Questions on a nanobody and a DUF4279 domain-containing protein

The target is a bacterial DUF4279 domain-containing protein; the sequence may be one domain of it.

Target sequence: MDISGSFIFSIKDKRLNFKNIEDNLHIEPTKLIKKGQMVGKLKNFEAPFDIWSFEISITDYKNFFNDLLNLLELLNPYSQYIKEISLNYENVTIDCYLRTKYGQIGFQMDNKIINKLANLGLSLNYHILSYGEAAD

The site considered here joins three kinds of surface. A helix offers Asn70, Leu71, Glu73 and Leu74, a mix of polar, acidic and greasy side chains. A strand offers Phe54, Glu55, Ile56 and Ser57. Nearby loops add His26, Pro77 and Tyr78. The binder is a nanobody, a single antibody domain that usually grips its target through three loops, CDR1 to CDR3. Residues are numbered sequentially along each chain.

Starting binder sequence: QVQLVESGGGLVQPGGSLRLSCAASGSVSSLQSMGWYRQAPGEQRESVASMRSDGRLFYADSVKGRFTISRDNAKNTVALQMNSLKPEDTAVYYCHALEILSRKLTSYWGQGTQVTVSS

Predicted complex (target, then binder):
Amino acid sequence: MDISGSFIFSIKDKRLNFKNIEDNLHIEPTKLIKKGQMVGKLKNFEAPFDIWSFEISITDYKNFFNDLLNLLELLNPYSQYIKEISLNYENVTIDCYLRTKYGQIGFQMDNKIINKLANLGLSLNYHILSYGEAAD
Amino acid sequence: QVQLVESGGGLVQPGGSLRLSCAASGSVSSLQSMGWYRQAPGEQRESVASMRSDGRLFYADSVKGRFTISRDNAKNTVALQMNSLKPEDTAVYYCHALEILSRKLTSYWGQGTQVTVSS
């Protein structure tokens, strides 16, 4: 089954305290963006907010749940801090970007994953791009 | 890729000490962190202590000041010195290693070793 994409844990706000995040969340970010910074492929958009993010890849369906579970395990030690910043910053979430060639896909959010998300106080947002290919 | 083998668990009286050891084998050069989780019956697995490759340490509040994590890179081992043990520390302890390579996370888990703190 051909699914690819990424999971992104991100912290977004008009003004982030990046030093505080670094001191309390012992994860090397994949991306740091400051409000007003030019972004996008052509560097033609001003960033509307500060962003701290950490991204991992999804390479296929077989690894989808394991990749998410591993991300949640990485975040788990910092659950109290993550809950605190979720109250103080505008957006603290995990986003899942999926690409699939099929018109229909199914996947399970099992109880273990749901409990880990709830314990972290995090929403998981899905962004799915389907090319709608027929099976025949 | 990476195998983890724990040892050092057992039965100990309150106030006693144990030292857990975890030997890592296989492709260990890419590990971002190594550490310990524990799980008591009927509870979720929780992080106890970890050491990142950059030297940063984490300890759960419940074990701070009593537990010490250490690592011997030459022997590919991580150890957890557990002092002033309490009945609440009773759990299966799991060695955990995290690899990050080309934005792919991989968790490795040991089989677990039982620690029982009881009179």

Structures and outcomes alike are computed, and no experiment has checked them. The starting binder has no reliably modelled placement on the target, so its contacts cannot be read at first. Each candidate is compared with the best design so far.

The first candidate puts lysine in place of Arg103, in the binder's CDR3. Both side chains are positively charged, and what Arg103 touches is unknown. Would you expect this substitution to loosen the binder's hold on the target?

Prediction: No, the hold is about the same, and the starting binder stays the reference. The variant has no dependable placement either, so the contacts explain nothing; the shared charge may be why little changes.

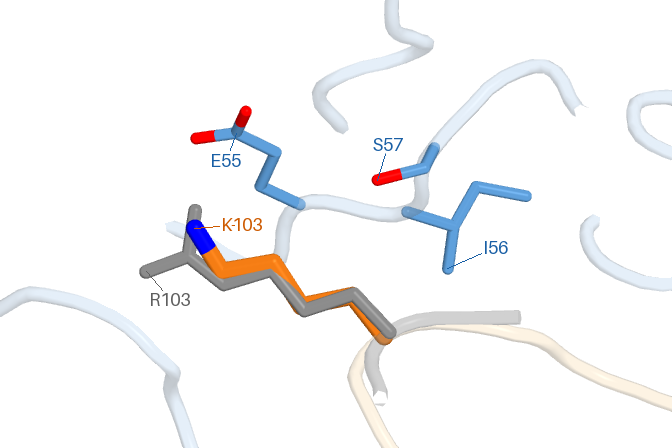
Lysine in place of Arg103, with the old side chain gray, the new one orange and the target's Glu55, Ile56 and Ser57 blue. Dashes in these pictures mark polar contacts in a single prediction; only those that persist from model to model count as bonds in the text.

Suppose glutamate were present in place of Arg52, in the binder's CDR2. The old residue's contacts are again unknown. Would this binder become a poorer binder of the target?

Prediction: Yes, a poorer one, so the starting binder remains the reference. The substitution reverses a charge, which may be unwelcome beside a site containing acids, but without a trustworthy placement this is only a guess.

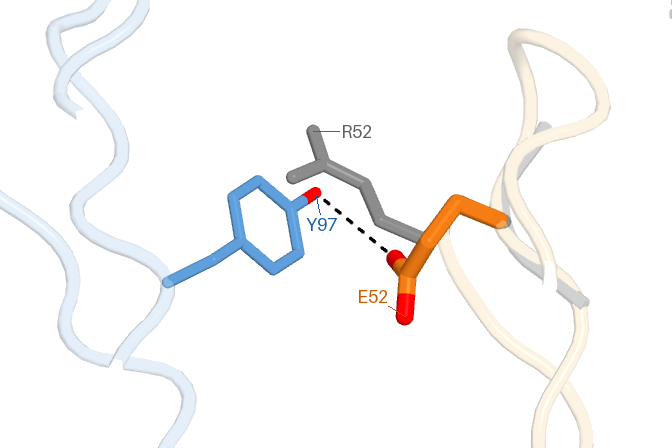
Glutamate in place of Arg52, with the old binder laid onto the new pose and the target's Tyr97 drawn.

The next candidate has isoleucine in place of Phe58, also in CDR2, trading an aromatic ring for a smaller greasy side chain. The old contacts are still unclear. Would you be able to tell me whether this damages the interface between binder and target?

Prediction: No, binding likely holds at about the same level, and the reference does not change. Both side chains are hydrophobic, which may be enough here, though no contact can be confirmed.

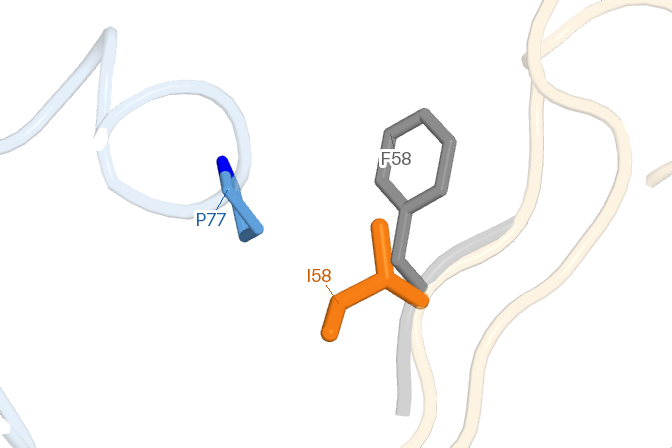
Isoleucine in place of Phe58, with the old binder laid onto the new pose and the target's Pro77 drawn.

Now take phenylalanine in place of Leu98, in CDR3. Leu98 is greasy but not aromatic, and its contacts are unresolved. Where does this variant stand relative to the best design so far in terms of binding the target?

Prediction: Ahead of the reference, and it becomes the best design so far. Phe98 is modelled against the target's Asn70, Glu73 and Leu74. Its broader hydrophobic surface probably suits the helix better, especially Leu74.

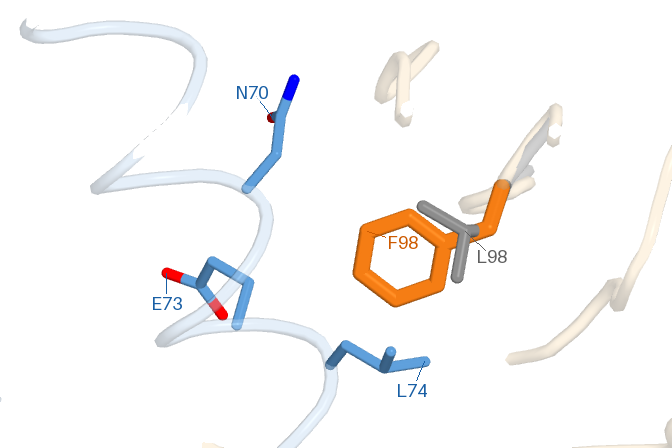
Phenylalanine in place of Leu98, with the target's Asn70, Glu73 and Leu74 drawn.

Position 52 returns, this time with phenylalanine in place of Arg52. In the new reference, the arginine side chain hydrogen-bonds to the backbone of the target's His26 and rests against that residue. Would you expect the substitution to loosen the binder's hold?

Prediction: Yes, it loosens greatly, and the candidate is set aside. Its placement is no longer reliable. A phenylalanine side chain cannot replace the hydrogen bond, a likely part of the loss.

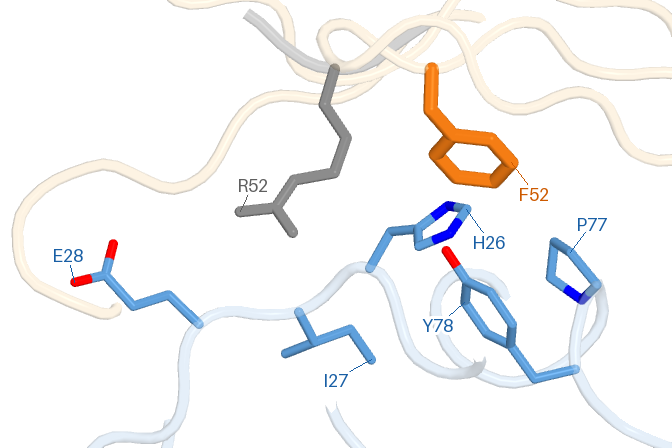
Phenylalanine in place of Arg52, with the target's His26, Ile27, Glu28, Pro77 and Tyr78 drawn.

Suppose leucine were present in place of Phe58, which lies against the target's Pro77 and Tyr78. Would this binder become a poorer binder of the target?

Prediction: No, about as good as before, so the reference is kept. Leu58 covers the same two residues, which suggests that a greasy side chain suffices. Elsewhere the model loses a salt bridge from the binder's Arg56 to the target's Glu22 and some of Phe98's contacts, while the binder's Trp109 now meets Glu73.

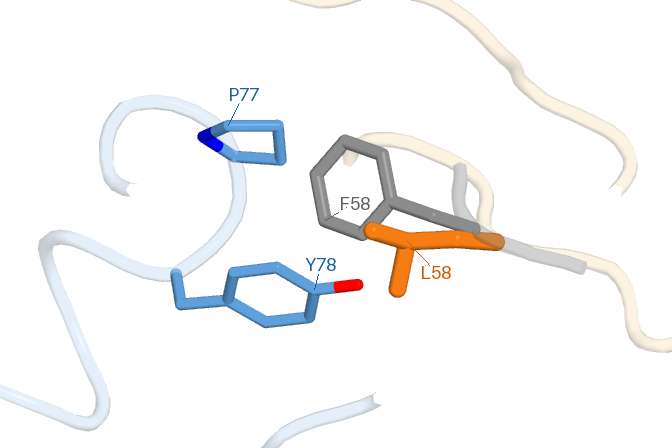
Leucine in place of Phe58, with the target's Pro77 and Tyr78 drawn.

A triple candidate carries phenylalanine in place of Arg52, glutamine in place of Phe98 and tyrosine in place of Lys104. Arg52 bonds to His26's backbone, Phe98 covers Asn70, Glu73 and Leu74, and Lys104 has no lasting contact with the target. Would you be able to tell me whether this set damages the interface?

Prediction: Yes, binding likely suffers badly, and the set is not kept. No reliable contacts remain at the three positions. The change at 52 is already predicted to be very harmful alone, so the shares of the other two cannot be separated.

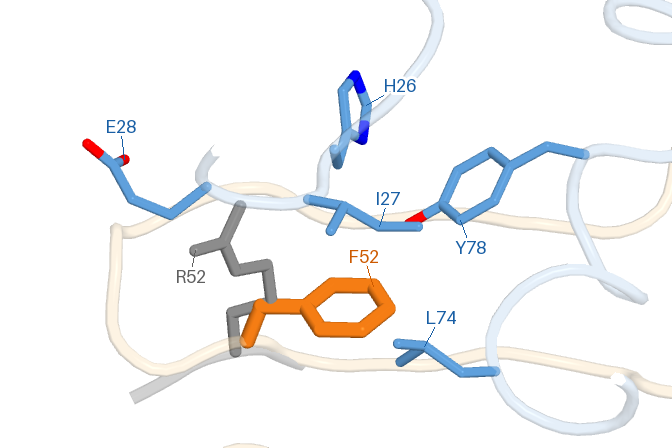
Phenylalanine in place of Arg52, from the triple variant laid onto the earlier design's pose, with the target's His26, Ile27, Glu28, Leu74 and Tyr78 drawn.

Lysine in place of Arg103 is now tried on the improved reference. There, Arg103 forms a salt bridge with the target's Glu55, and its backbone hydrogen-bonds to the backbone of Ser57. Where does this variant stand relative to the best design so far?

Prediction: Behind the reference, which stays in place. The modelled contacts are no longer dependable. Lysine keeps the positive charge, so charge alone is apparently not enough; arginine's larger head group may suit this spot better.

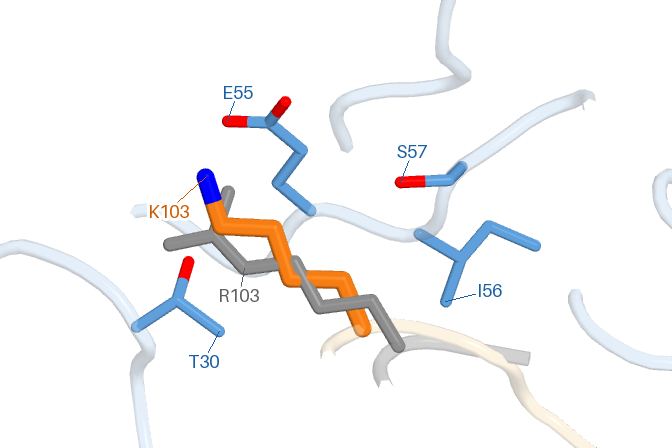
Lysine in place of Arg103, with the target's Thr30, Glu55, Ile56 and Ser57 drawn.

Next comes glutamine in place of Ser107, a small CDR3 residue that hydrogen-bonds to the target's Asn70. Glutamine is also polar, but longer. Would you expect it to loosen the binder's hold?

Prediction: Yes, it loosens, and serine is retained. The bond to Asn70 is no longer reliably modelled. Since glutamine can also form hydrogen bonds, its extra size is the likelier problem.

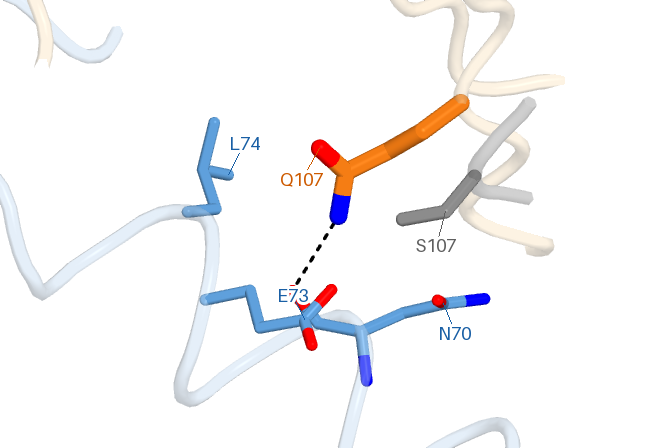
Glutamine in place of Ser107, with the target's Asn70, Glu73 and Leu74 drawn.

Suppose glycine were present in place of Ser102, which makes only marginal contact with the target's Ser57. Would this binder become a poorer binder of the target?

Prediction: No, a better one, and glycine is carried forward. Gly102 has no steady contact itself, but the neighboring Arg103 now also lies against Glu55 and Ile56. Removing a side chain may give the loop more freedom to settle, though the contacts do not prove it.

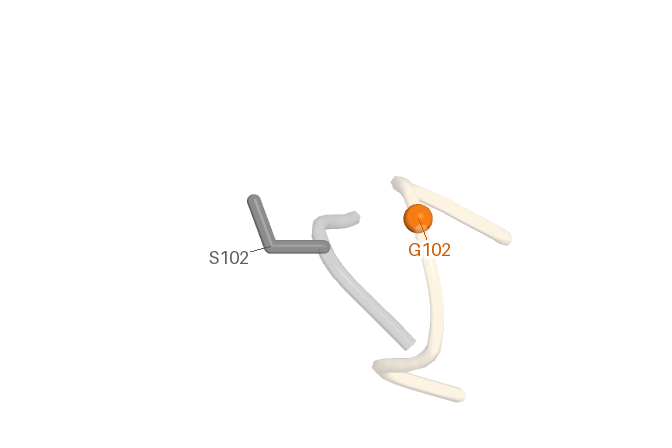
Glycine in place of Ser102, with no target residue close enough to be drawn.

Another candidate has phenylalanine in place of Arg56, in CDR2. The arginine side chain hydrogen-bonds to the backbone of the target's Glu22 and rests on His26. Would you be able to tell me whether the substitution damages the interface?

Prediction: No, it likely benefits binding by a large margin, and Phe56 joins the best design so far. The new ring lies against His26 and Tyr78, an aromatic pairing that plausibly outweighs the lost bond. The binder's Asp54 also gains a hydrogen bond to His26, and its Tyr37 meets Glu73.

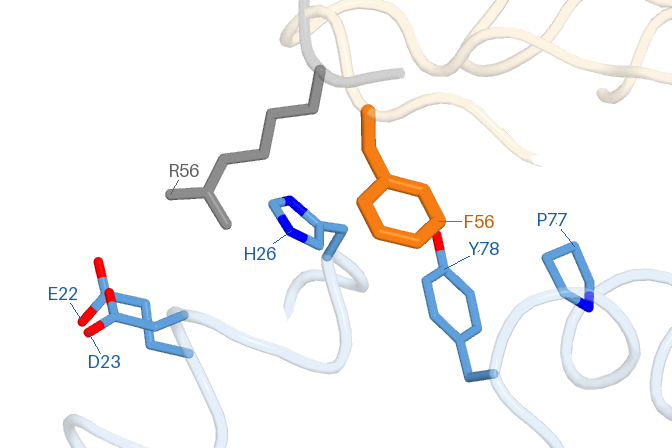
Phenylalanine in place of Arg56, with the target's Glu22, Asp23, His26, Pro77 and Tyr78 drawn.

With Phe56 present, phenylalanine in place of Arg52 is tried again. Arg52 still hydrogen-bonds to His26's backbone. Where does this variant stand relative to the best design so far?

Prediction: Far behind the reference, so Arg52 stays. The binder is modelled in a different pose, with Phe52 against the target's Leu69 and Glu73. Losing the polar anchor at His26 may again contribute.

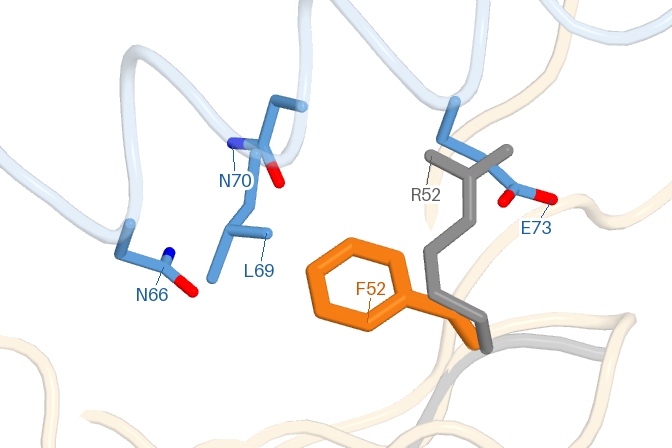
Phenylalanine in place of Arg52, with the old binder laid onto the new pose and the target's Asn66, Leu69, Asn70 and Glu73 drawn.

Consider phenylalanine in place of Leu105, in CDR3. Leu105 nestles among the target's Ile56, Asn70, Leu71 and Leu74, and its backbone hydrogen-bonds to Asn70. Would you expect the substitution to loosen the binder's hold?

Prediction: Yes, it loosens greatly, and leucine is kept. No dependable contacts remain at this position. Phenylalanine is also hydrophobic, so its bulk is the likelier difficulty.

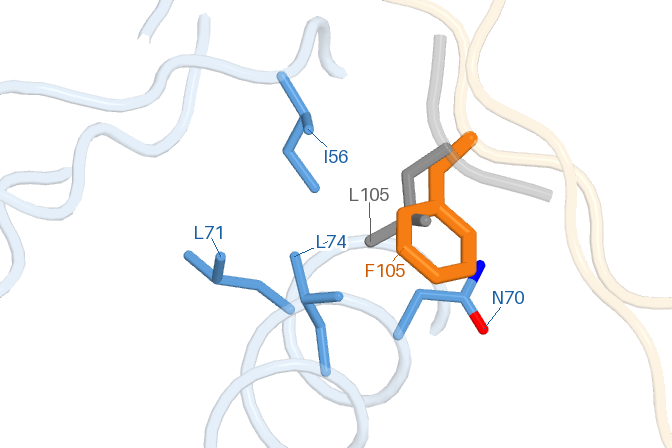
Phenylalanine in place of Leu105, with the target's Ile56, Asn70, Leu71 and Leu74 drawn.

Suppose three CDR2 substitutions were present together: phenylalanine in place of Arg52, lysine in place of Ser53 and tyrosine in place of Phe58. Arg52 bonds to His26's backbone, Ser53 has no steady contact, and Phe58 lies on Pro77. Would this binder become a poorer binder of the target?

Prediction: No, a better one, and all three are carried forward. Phe52 now rests on Pro77 and Tyr78, Lys53 has no steady contact, and Tyr58 stays on Pro77. Phe52 alone fared far worse in earlier backgrounds, so its companions appear to matter, but which one does is unresolved.

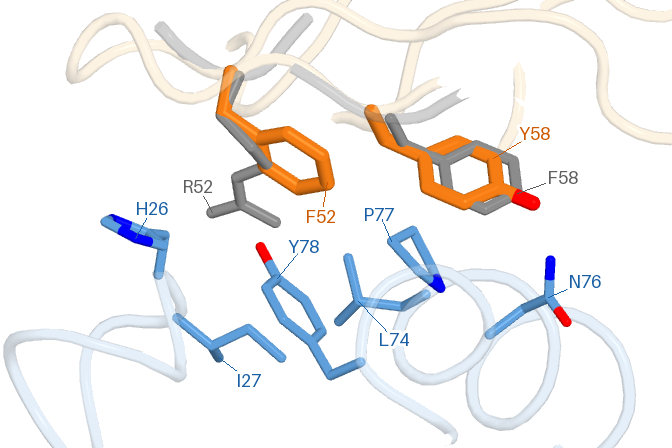
Phenylalanine in place of Arg52 and tyrosine in place of Phe58, with the target's His26, Ile27, Leu74, Asn76, Pro77 and Tyr78 drawn.

The following candidate puts valine in place of Phe52, which lies against Pro77 and Tyr78. Valine is hydrophobic but much smaller. Would you be able to tell me whether this damages the interface?

Prediction: No, it likely benefits binding, and valine is kept. Val52 makes only slight contact with His26 and Tyr78, so the contacts do not explain the gain. Less crowding is one possibility.

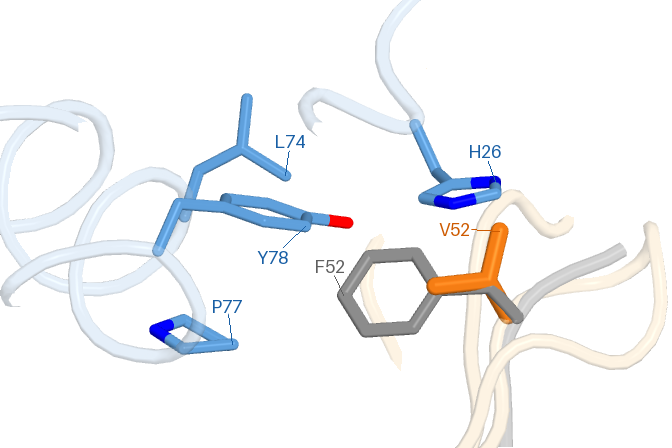
Valine in place of Phe52, with the target's His26, Leu74, Pro77 and Tyr78 drawn.

This last variant is the best overall, predicted to be far better than the starting binder, with a confidently modelled interface.

Final binder sequence: QVQLVESGGGLVQPGGSLRLSCAASGSVSSLQSMGWYRQAPGEQRESVASMVKDGFLYYADSVKGRFTISRDNAKNTVALQMNSLKPEDTAVYYCHAFEILGRKLTSYWGQGTQVTVSS

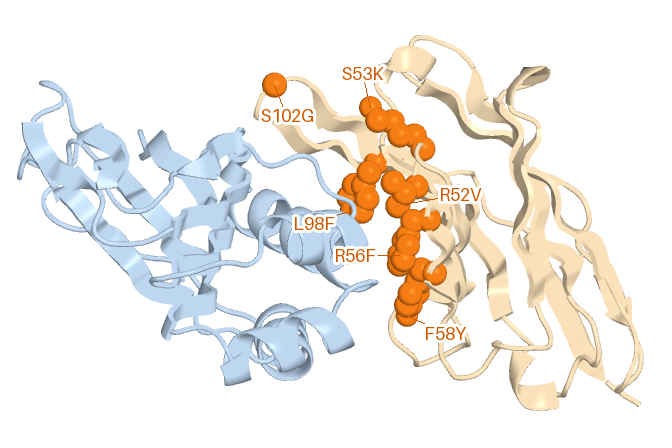
The whole final complex, with the target pale blue, the binder pale orange and the side chains that differ from the start shown as orange spheres.

What does this target want from a binder? The predictions favor a CDR3 that covers the helix and strand: phenylalanine at 98 against Asn70, Glu73 and Leu74; leucine at 105 among Ile56, Asn70, Leu71 and Leu74; arginine at 103 for Glu55; and small, polar serine at 107 for Asn70. Lysine at 103, glutamine at 107 and phenylalanine at 105 are best avoided in this setting. Glycine at 102 is favored, though it touches nothing steadily.

Around the loops, the predictions favor an aromatic ring at 56 for His26 and Tyr78, with Asp54 bonding to His26. Position 58 needs a hydrophobic surface for Pro77; leucine and isoleucine do about as well as phenylalanine, while tyrosine's own effect is untested. Position 52 depends on its surroundings: glutamate is disfavored in the starting binder, and phenylalanine is strongly disfavored unless lysine at 53 and tyrosine at 58 accompany it. In that company, valine is better still.